An arginine on a helix of the target, a DUF2493 domain-containing protein from unclassified Caudoviricetes, sits amid the site that this antibody Fv faces, with a tyrosine one turn away and a patch of acidic residues nearby. Every structure here is predicted, and each verdict on binding is computed from those structures, not measured.

Target sequence: MIALVTGGREYRDRRELYGVLDKLHAERSFKFLVHGGARGADRMAHKWAKERGVQPVAMEALWDTEGDPAGTNRNLRMYEFAKPELIIAFSGGRGTANMMKVGYDAKRAGDPVEIIDVEDLSYA

Starting design: VH: EVQLVQSGAEVKKPGSSVKVSCKASGYTFRSYFISWVRQAPGQGLEWMGEIWSAPVILYYAQKFQGRVTITADESTSTAYMELSSLRSEDTAVYYCARVPKHTGVMDYWGQGTLVTVSS VL: NFMLTQPHSVSESPGKTVTISCTRSSGSITSNGVQWYQQRPGSAPTTVIYRNNERPSGVPDRFSGSIDSSSNSASLTISGLKTEDEADYYCQSADRETSAFVFGGGTKLTVL

Backbone model:
């Protein structure tokens, strides 16, 4: 299974991220964990993947050449390249919301992608 | 029980605006999106736009871009659709529909709000 | 970006089976991207099929959906027709590029 992680650059809840990823990995058996290479949730997920023997894949935004839309452009490229079966969204800002939107757009079009919003788990 | 209850019918003059409400109950409002669809008399369904309430993300159909404003108030579990610069062609029943995040497709619909635009 | 074409009307007798087609004009019809809605006269639409062939809770199993890649179409099949099935039926899919929902023109089902 290819999983994609998104979340805020100020995300700091290691216990939550490790708990969620450990549970989902036990259920789904991740082979690759794709993320945007940013600080916060992305960096933490990268470390988690290495510690669990899951291959991390960082896809950084091209800020220097693309400017303001670089994050949005990277999110679309990241989805199209990885075609993840699972997107896991930790608390974050506009970039996280955009990655979730890319996933929901794909699901609406018929892709077999599942989107888990970690904030929804606390309400369920 | 999931319910979407819309505001009552309205009669409007051309050039004015209308704001239709959609009050949700029986589920966690922030966990679902609200989509808006209209149906002119004797015609088919036409999608207008959609809102994610948390995080706030908006979609608008290109046909309505610039005339439609979709909002939500999480504290009251209510979504709103406002259509401006009304024309007689905007006479229709306006529906809200719930969209679960996990499926991305409409599952429950409001009862509809008739908006009549006449001079 | 694309159209969904349905027959304008279909009719069939109680107890029989009817199939309503939904043909996509450009791009591939997706295996999990077609929804079907029922709208009885004077009522709001209700979802009867989603993601090609899934039924929401409460929808009878005599409603089924399918995809035919060779004709680039989806189909709604209603077996054991009942008079209460008399309604308008709409197919719907999403445009991947714009994320807009696209509806078919609708099919009026008459149960005679």

Residues are numbered sequentially along each chain, not by an antibody scheme. H: and L: mark the binder's heavy and light chains, and unprefixed residues belong to the target. At the start, that arginine, R108, forms a salt bridge with H:E50 and rests against L:A94 and L:F101.

Q: H:R30 in CDR-H1 pairs with E119 and lies against Y123, H:T103 grazes K107, and L:T30 has no lasting contact. What follows from R to Y at position H:30, T to I at position H:103 and T to S at position L:30 together?

A: The variant ranks far lower, and the starting design stays. It cannot be placed on the target with confidence. Losing the salt bridge may contribute, but this step does not separate the mutations.

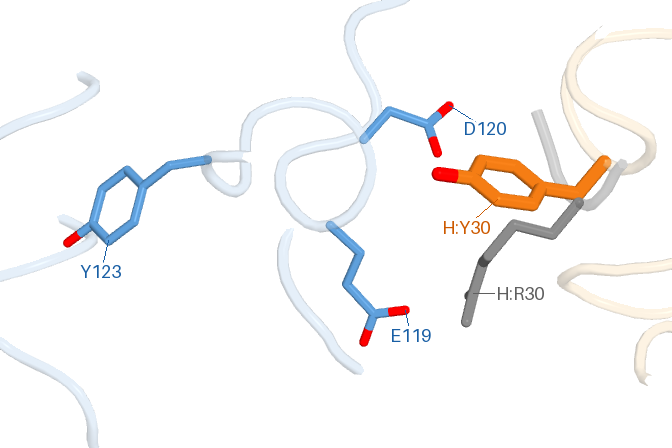
R to Y at position H:30, with the old side chain in gray, the new one in orange and target residues E119, D120 and Y123 in blue. These views use one predicted model apiece and draw its polar contacts as dashes; the text counts only contacts that most of the models share.

Q: H:G104 in CDR-H3 only brushes R108. How does G to L at position H:104 fare?

A: The modelled interaction gets stronger, and the mutation is kept. Leucine packs against Y104, K107 and R108, while L:N32 comes to rest on A109. It probably fills space that glycine leaves empty beside the aromatic ring and the hydrocarbon stems of the basic side chains.

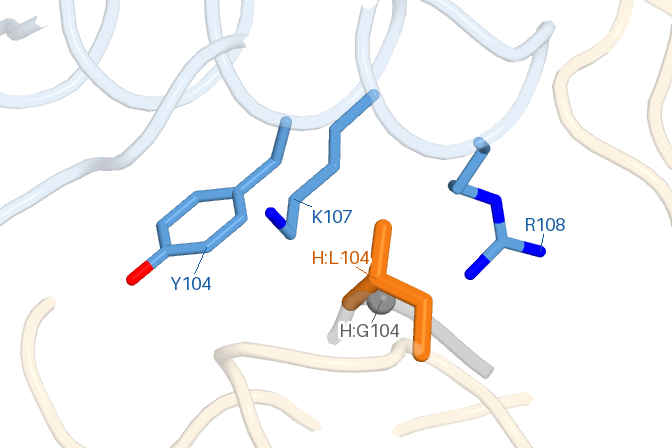
G to L at position H:104, beside Y104, K107 and R108.

Q: In the same loop, H:H102 hydrogen-bonds to K107 through its backbone. What does H to K at position H:102 do?

A: This design ranks higher and becomes the best design so far. The backbone bond persists, and L:N32 gains a hydrogen bond to the backbone of R108. Lysine adds no contact of its own, so the benefit may be indirect, through the way the loops settle.

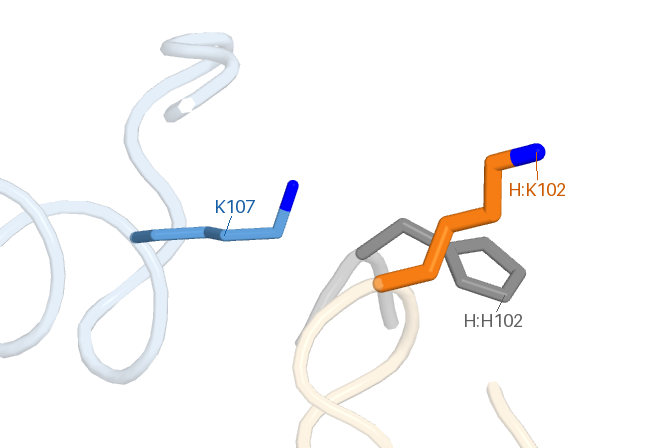
H to K at position H:102, with K107.

Q: L:S99 in CDR-L3 hydrogen-bonds to D105 and, through its backbone, to R108. What is the effect of S to L at position L:99?

A: The variant is expected to be a weaker binder, so serine stays. Leucine holds the backbone bond and touches D105, R108 and A109, but has no hydroxyl to offer D105. H:K101 also loses its salt bridge to D117. In this setting, the added packing seems not to repay the lost polar contacts.

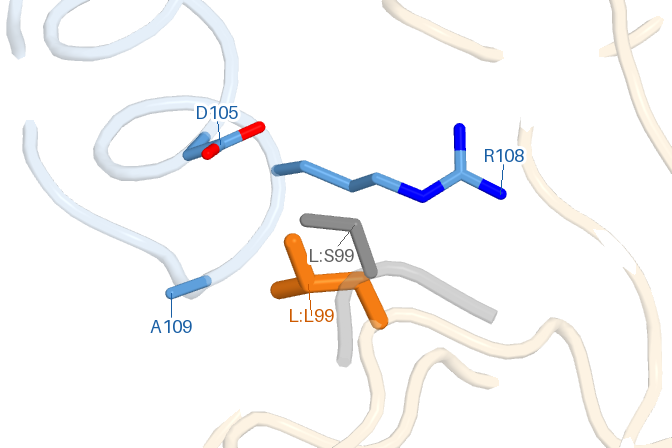
S to L at position L:99, near D105, R108 and A109.

Q: H:S31 hydrogen-bonds to D120, H:I57 in CDR-H2 leans on the target's K101, and L:S31 skims A109 and G110. How do S to D at position H:31, I to V at position H:57 and S to T at position L:31 fare together?

A: They rank worse and are dropped. Valine and threonine make much the same contacts as before, but H:D31 puts a negative charge beside D120. H:T28 leaves Y123, and H:R30 loses a salt bridge to D117 and its packing against E119. Charge repulsion is a plausible cause, though it is not tested alone.

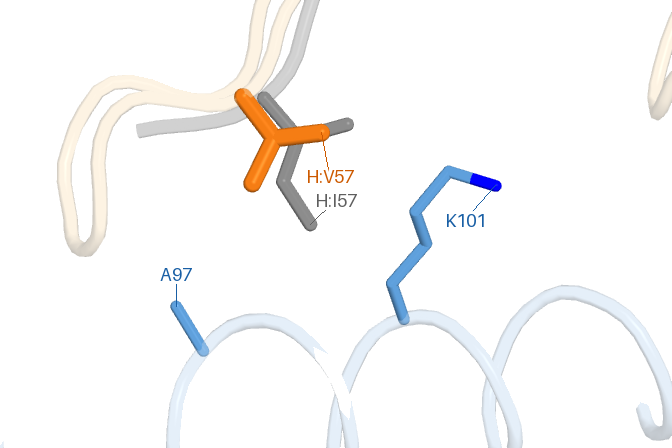
I to V at position H:57, with the target's A97 and K101.

Q: L:S99 still bonds to D105 and R108. What happens with S to W at position L:99?

A: The modelled interaction gets much weaker, and serine again stays. Tryptophan touches D105, R108 and A109 and retains the backbone bond, but the hydrogen bond to D105 goes, as does the packing of H:R30 against E119. Since leucine touches the same residues, the larger penalty may come from fitting in so bulky a ring.

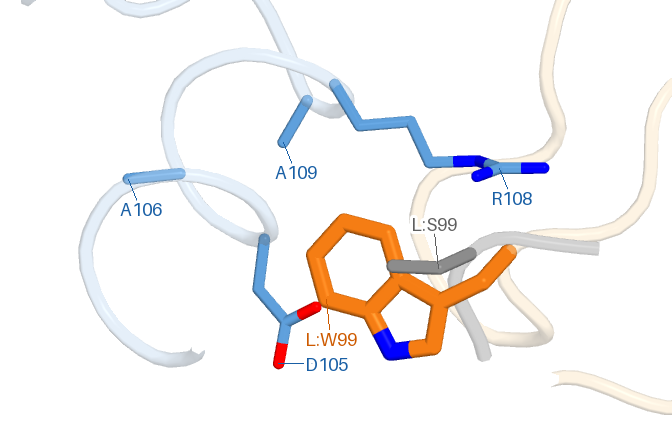
S to W at position L:99, among D105, A106, R108 and A109.

Q: H:L104 nestles against Y104, K107 and R108. Where does L to F at position H:104 rank?

A: Far lower, so leucine is retained. Phenylalanine meets the same residues and H:W52 picks up M100, yet H:S31 loses its bond to D120, H:K101 its bridge to D117 and H:R30 its packing against E119. The rigid ring may shift the binder enough to disturb its hold on the acidic patch.

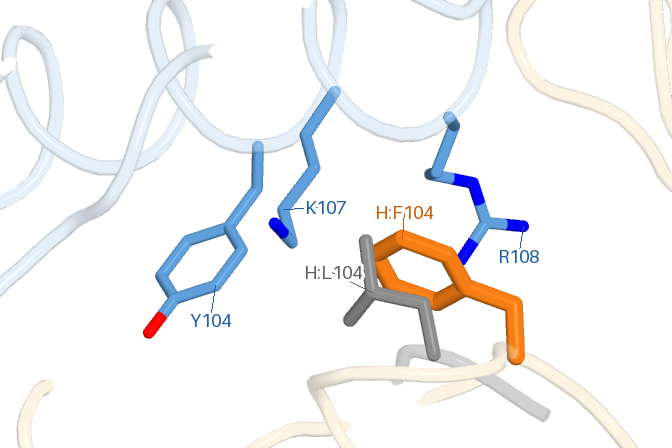
L to F at position H:104, beside Y104, K107 and R108.

Q: In the best design so far, H:R30 forms salt bridges with D117, E119 and D120 and lies along E119 and Y123. What comes of R to W at position H:30?

A: A weaker binder is expected, and the mutation is set aside. Tryptophan keeps only the contact with Y123, and the bridge from H:K101 to D117 disappears too. An aromatic ring can apparently take over some of arginine's packing, but cannot replace its charge among these carboxylates.

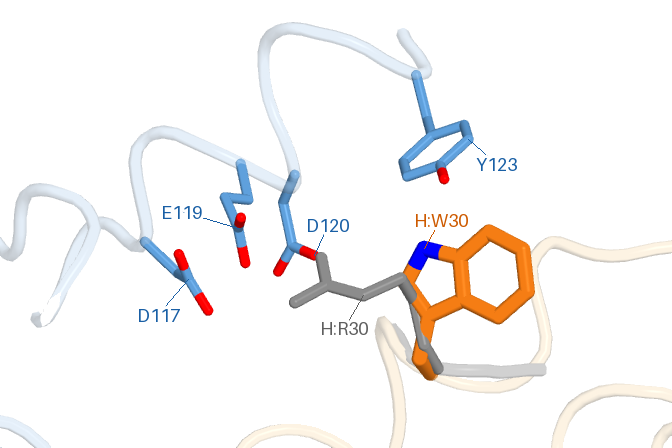
R to W at position H:30, with D117, E119, D120 and Y123.

Q: H:I57 and H:Y59 both touch the target's K101, H:Y59 also bonds to D105, and H:L104 contacts Y104, K107 and R108. What results from I to D at position H:57, Y to D at position H:59 and L to E at position H:104?

A: The combination ranks far worse and is discarded. No reliable bound arrangement emerges, so its contacts are unknown. Although this helix carries positive charges, the acids probably sacrifice nonpolar packing and are costly to bury. No single mutation can be blamed.

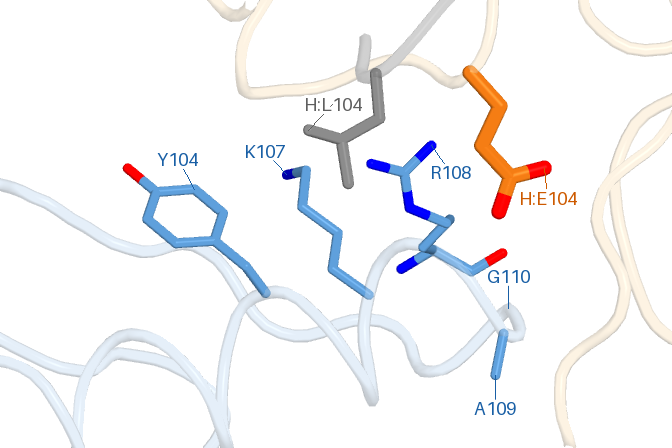
L to E at position H:104, laid onto the earlier design's pose, with Y104, K107, R108, A109 and G110.

Q: H:W52 in CDR-H2 rests against Y104. How does the design respond to W to L at position H:52?

A: The modelled interaction gets much stronger, making this the best design so far. Leucine itself has no persistent contact with the target, but H:I57 now reaches M100 and Y104, and H:Y59 settles on R108. Removing the large ring likely lets these neighbours approach the helix. The gain comes even though H:K101 gives up its bridge to D117.

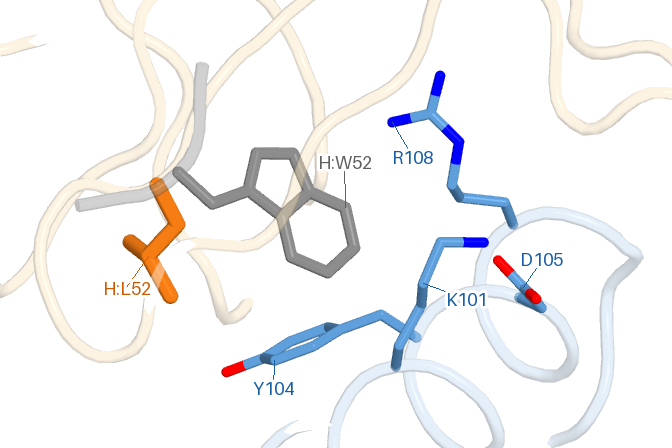
W to L at position H:52, with the target's K101, Y104, D105 and R108.

Q: H:K101 in CDR-H3 lies against Y104 and pairs with D120. What does K to L at position H:101 bring?

A: It ranks lower, and lysine stays. Leucine preserves the contact with Y104 but cannot pair with D120, and H:R30 loses its own bridge to that aspartate. Lysine seems to suit this spot because it offers a nonpolar stem to the ring and a positive tip to the acid.

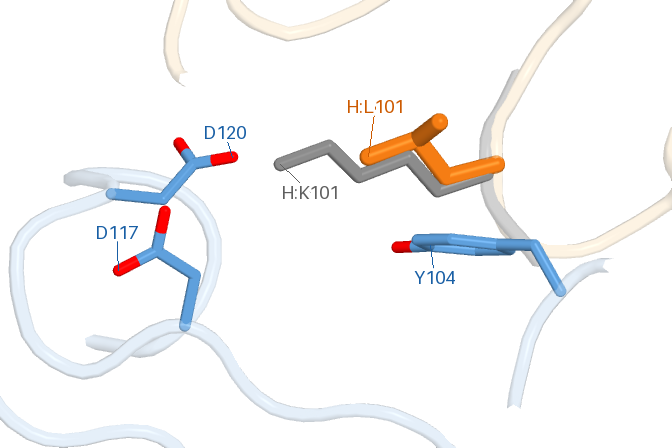
K to L at position H:101, near Y104, D117 and D120.

Q: L:N32 in CDR-L1 now hydrogen-bonds to the backbone of R108 and A109. How does N to S at position L:32 compare?

A: The ranking is about the same, and asparagine is retained. The shorter serine makes only glancing contact with those residues, which suggests that the hydrogen bonds add little net benefit, perhaps because water can stand in for them.

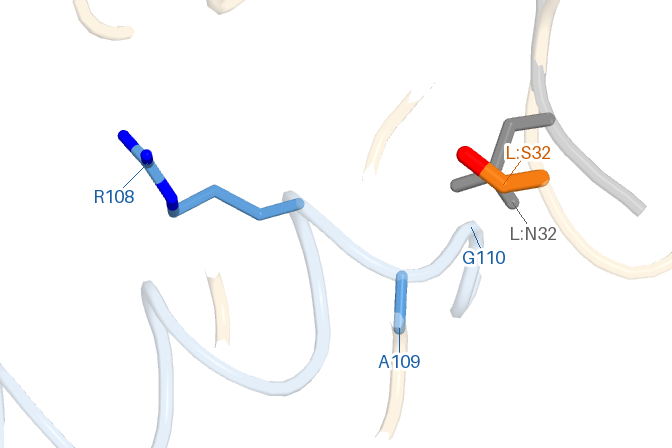
N to S at position L:32, with R108, A109 and G110.

Q: H:Y59 bonds to D105 and sits against R108. What is the outcome of Y to F at position H:59?

A: Predicted binding is essentially unchanged, so tyrosine stays. Phenylalanine loses the hydrogen bond but packs against the target's K101, Y104, D105 and R108. The backbone of H:L58 gains a bond to the target's K101, and H:K101 regains D117. These gains appear to balance the missing hydroxyl.

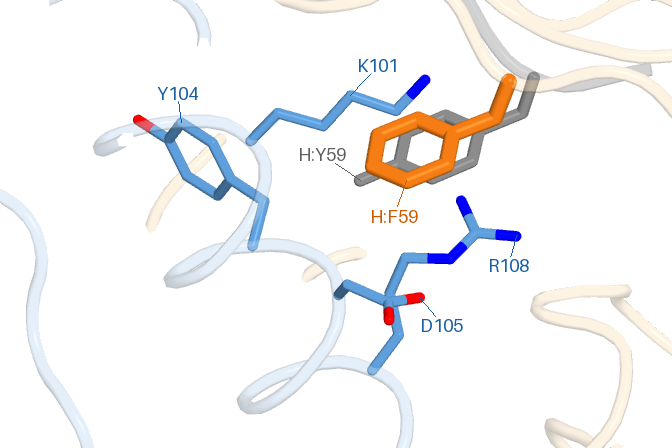
Y to F at position H:59, with the target's K101, Y104, D105 and R108.

Q: H:K101 contacts Y104 and D120, H:L104 presses on K107 and R108, and L:A100 just reaches R108. What happens with K to Y at position H:101, L to D at position H:104 and A to I at position L:100?

A: This variant ranks far lower and is not carried forward. Its placement on the target is too uncertain to read contacts from. Losing both the lysine's charge and the leucine's packing would fit earlier steps, but each mutation's share is unknown.

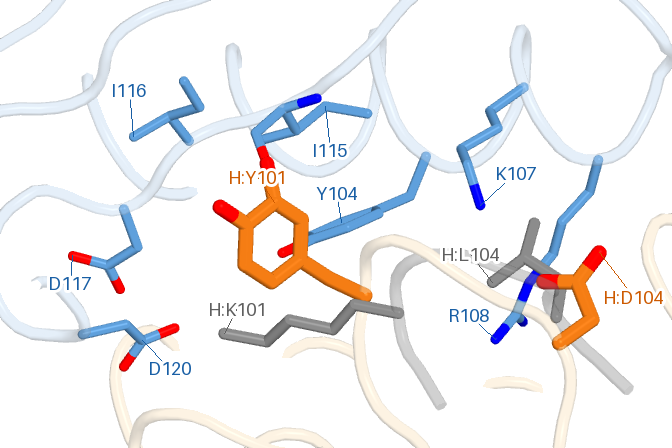
K to Y at position H:101 and L to D at position H:104, with target residues including Y104, K107, R108, D117 and D120.

Q: L:N32 still bonds to the backbone of R108 and A109. What follows from N to T at position L:32?

A: The design ranks about level with the best design so far, which stays in place. Threonine trades the hydrogen bonds for packing against A109, and L:R96 loses its salt bridge to D111. As with serine, the position appears tolerant of a small polar substitute.

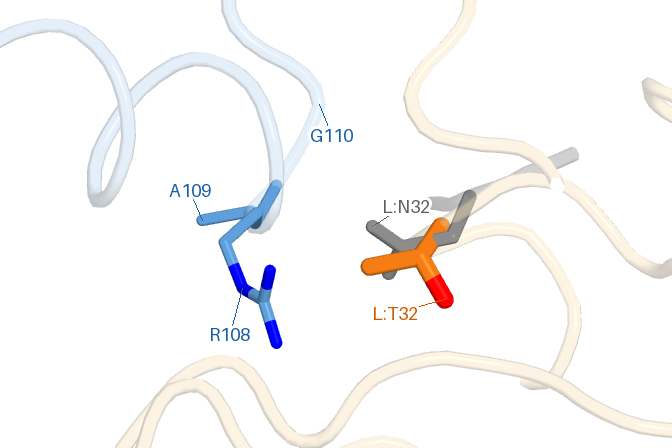
N to T at position L:32, beside R108, A109 and G110.

Q: H:T28 now has no stable contact, L:S99 holds only its backbone bond to R108, and L:F101 lies against R108. How do T to I at position H:28, S to L at position L:99 and F to Y at position L:101 fare together?

A: The result is expected to be a stronger binder, and all three mutations are kept. H:I28 meets Y123, L:L99 adds packing against D105, R108 and A109 to the backbone bond, and L:Y101 both touches and hydrogen-bonds to R108. H:Y59 gains a bond to the backbone of D105, while L:R96 loses its bridge to D111.

Leucine at L:99 ranks worse when tried alone in an earlier design. Here the serine has already lost its bond to D105, so replacing it may cost less, or the other mutations may outweigh a penalty. This step cannot tell which.

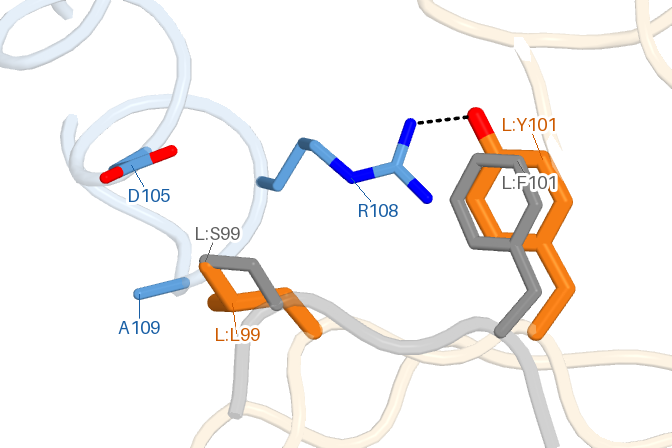
S to L at position L:99 and F to Y at position L:101, with D105, R108 and A109.

That design is the best overall, ranking far better than the start with a confidently predicted interface. It carries H:I28, H:L52, H:K102, H:L104, L:L99 and L:Y101.

Final design: VH: EVQLVQSGAEVKKPGSSVKVSCKASGYIFRSYFISWVRQAPGQGLEWMGEILSAPVILYYAQKFQGRVTITADESTSTAYMELSSLRSEDTAVYYCARVPKKTLVMDYWGQGTLVTVSS VL: NFMLTQPHSVSESPGKTVTISCTRSSGSITSNGVQWYQQRPGSAPTTVIYRNNERPSGVPDRFSGSIDSSSNSASLTISGLKTEDEADYYCQSADRETLAYVFGGGTKLTVL

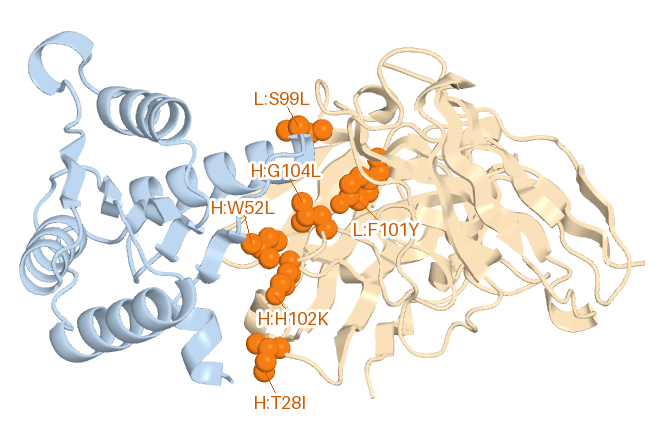
The whole final complex, with the target in pale blue, the binder in pale orange and side chains that differ from the start as orange spheres.

Against this target, the predictions favor positive charge facing the acidic patch and nonpolar packing along the helix around R108. The patch of D117, E119 and D120 is best served by arginine at H:30 and lysine at H:101, with serine at H:31 bonding to D120. Along the helix, they favor leucine over glycine or phenylalanine at H:104, leucine over tryptophan at H:52 and lysine over histidine at H:102, while H:59 accepts tyrosine or phenylalanine. H:F33 and H:I57 cover Y104, and H:E50 supplies R108 with its countercharge. H:I28, L:L99 and L:Y101 are supported only as a set, and L:32 tolerates the small polar residues tried.

The predictions disfavor removing the positive charge at H:30 or H:101 and placing large rings at H:104 or L:99. On the less certain evidence of combined mutations, they also argue against an acid beside D120 and against acids in place of the side chains that pack along the helix.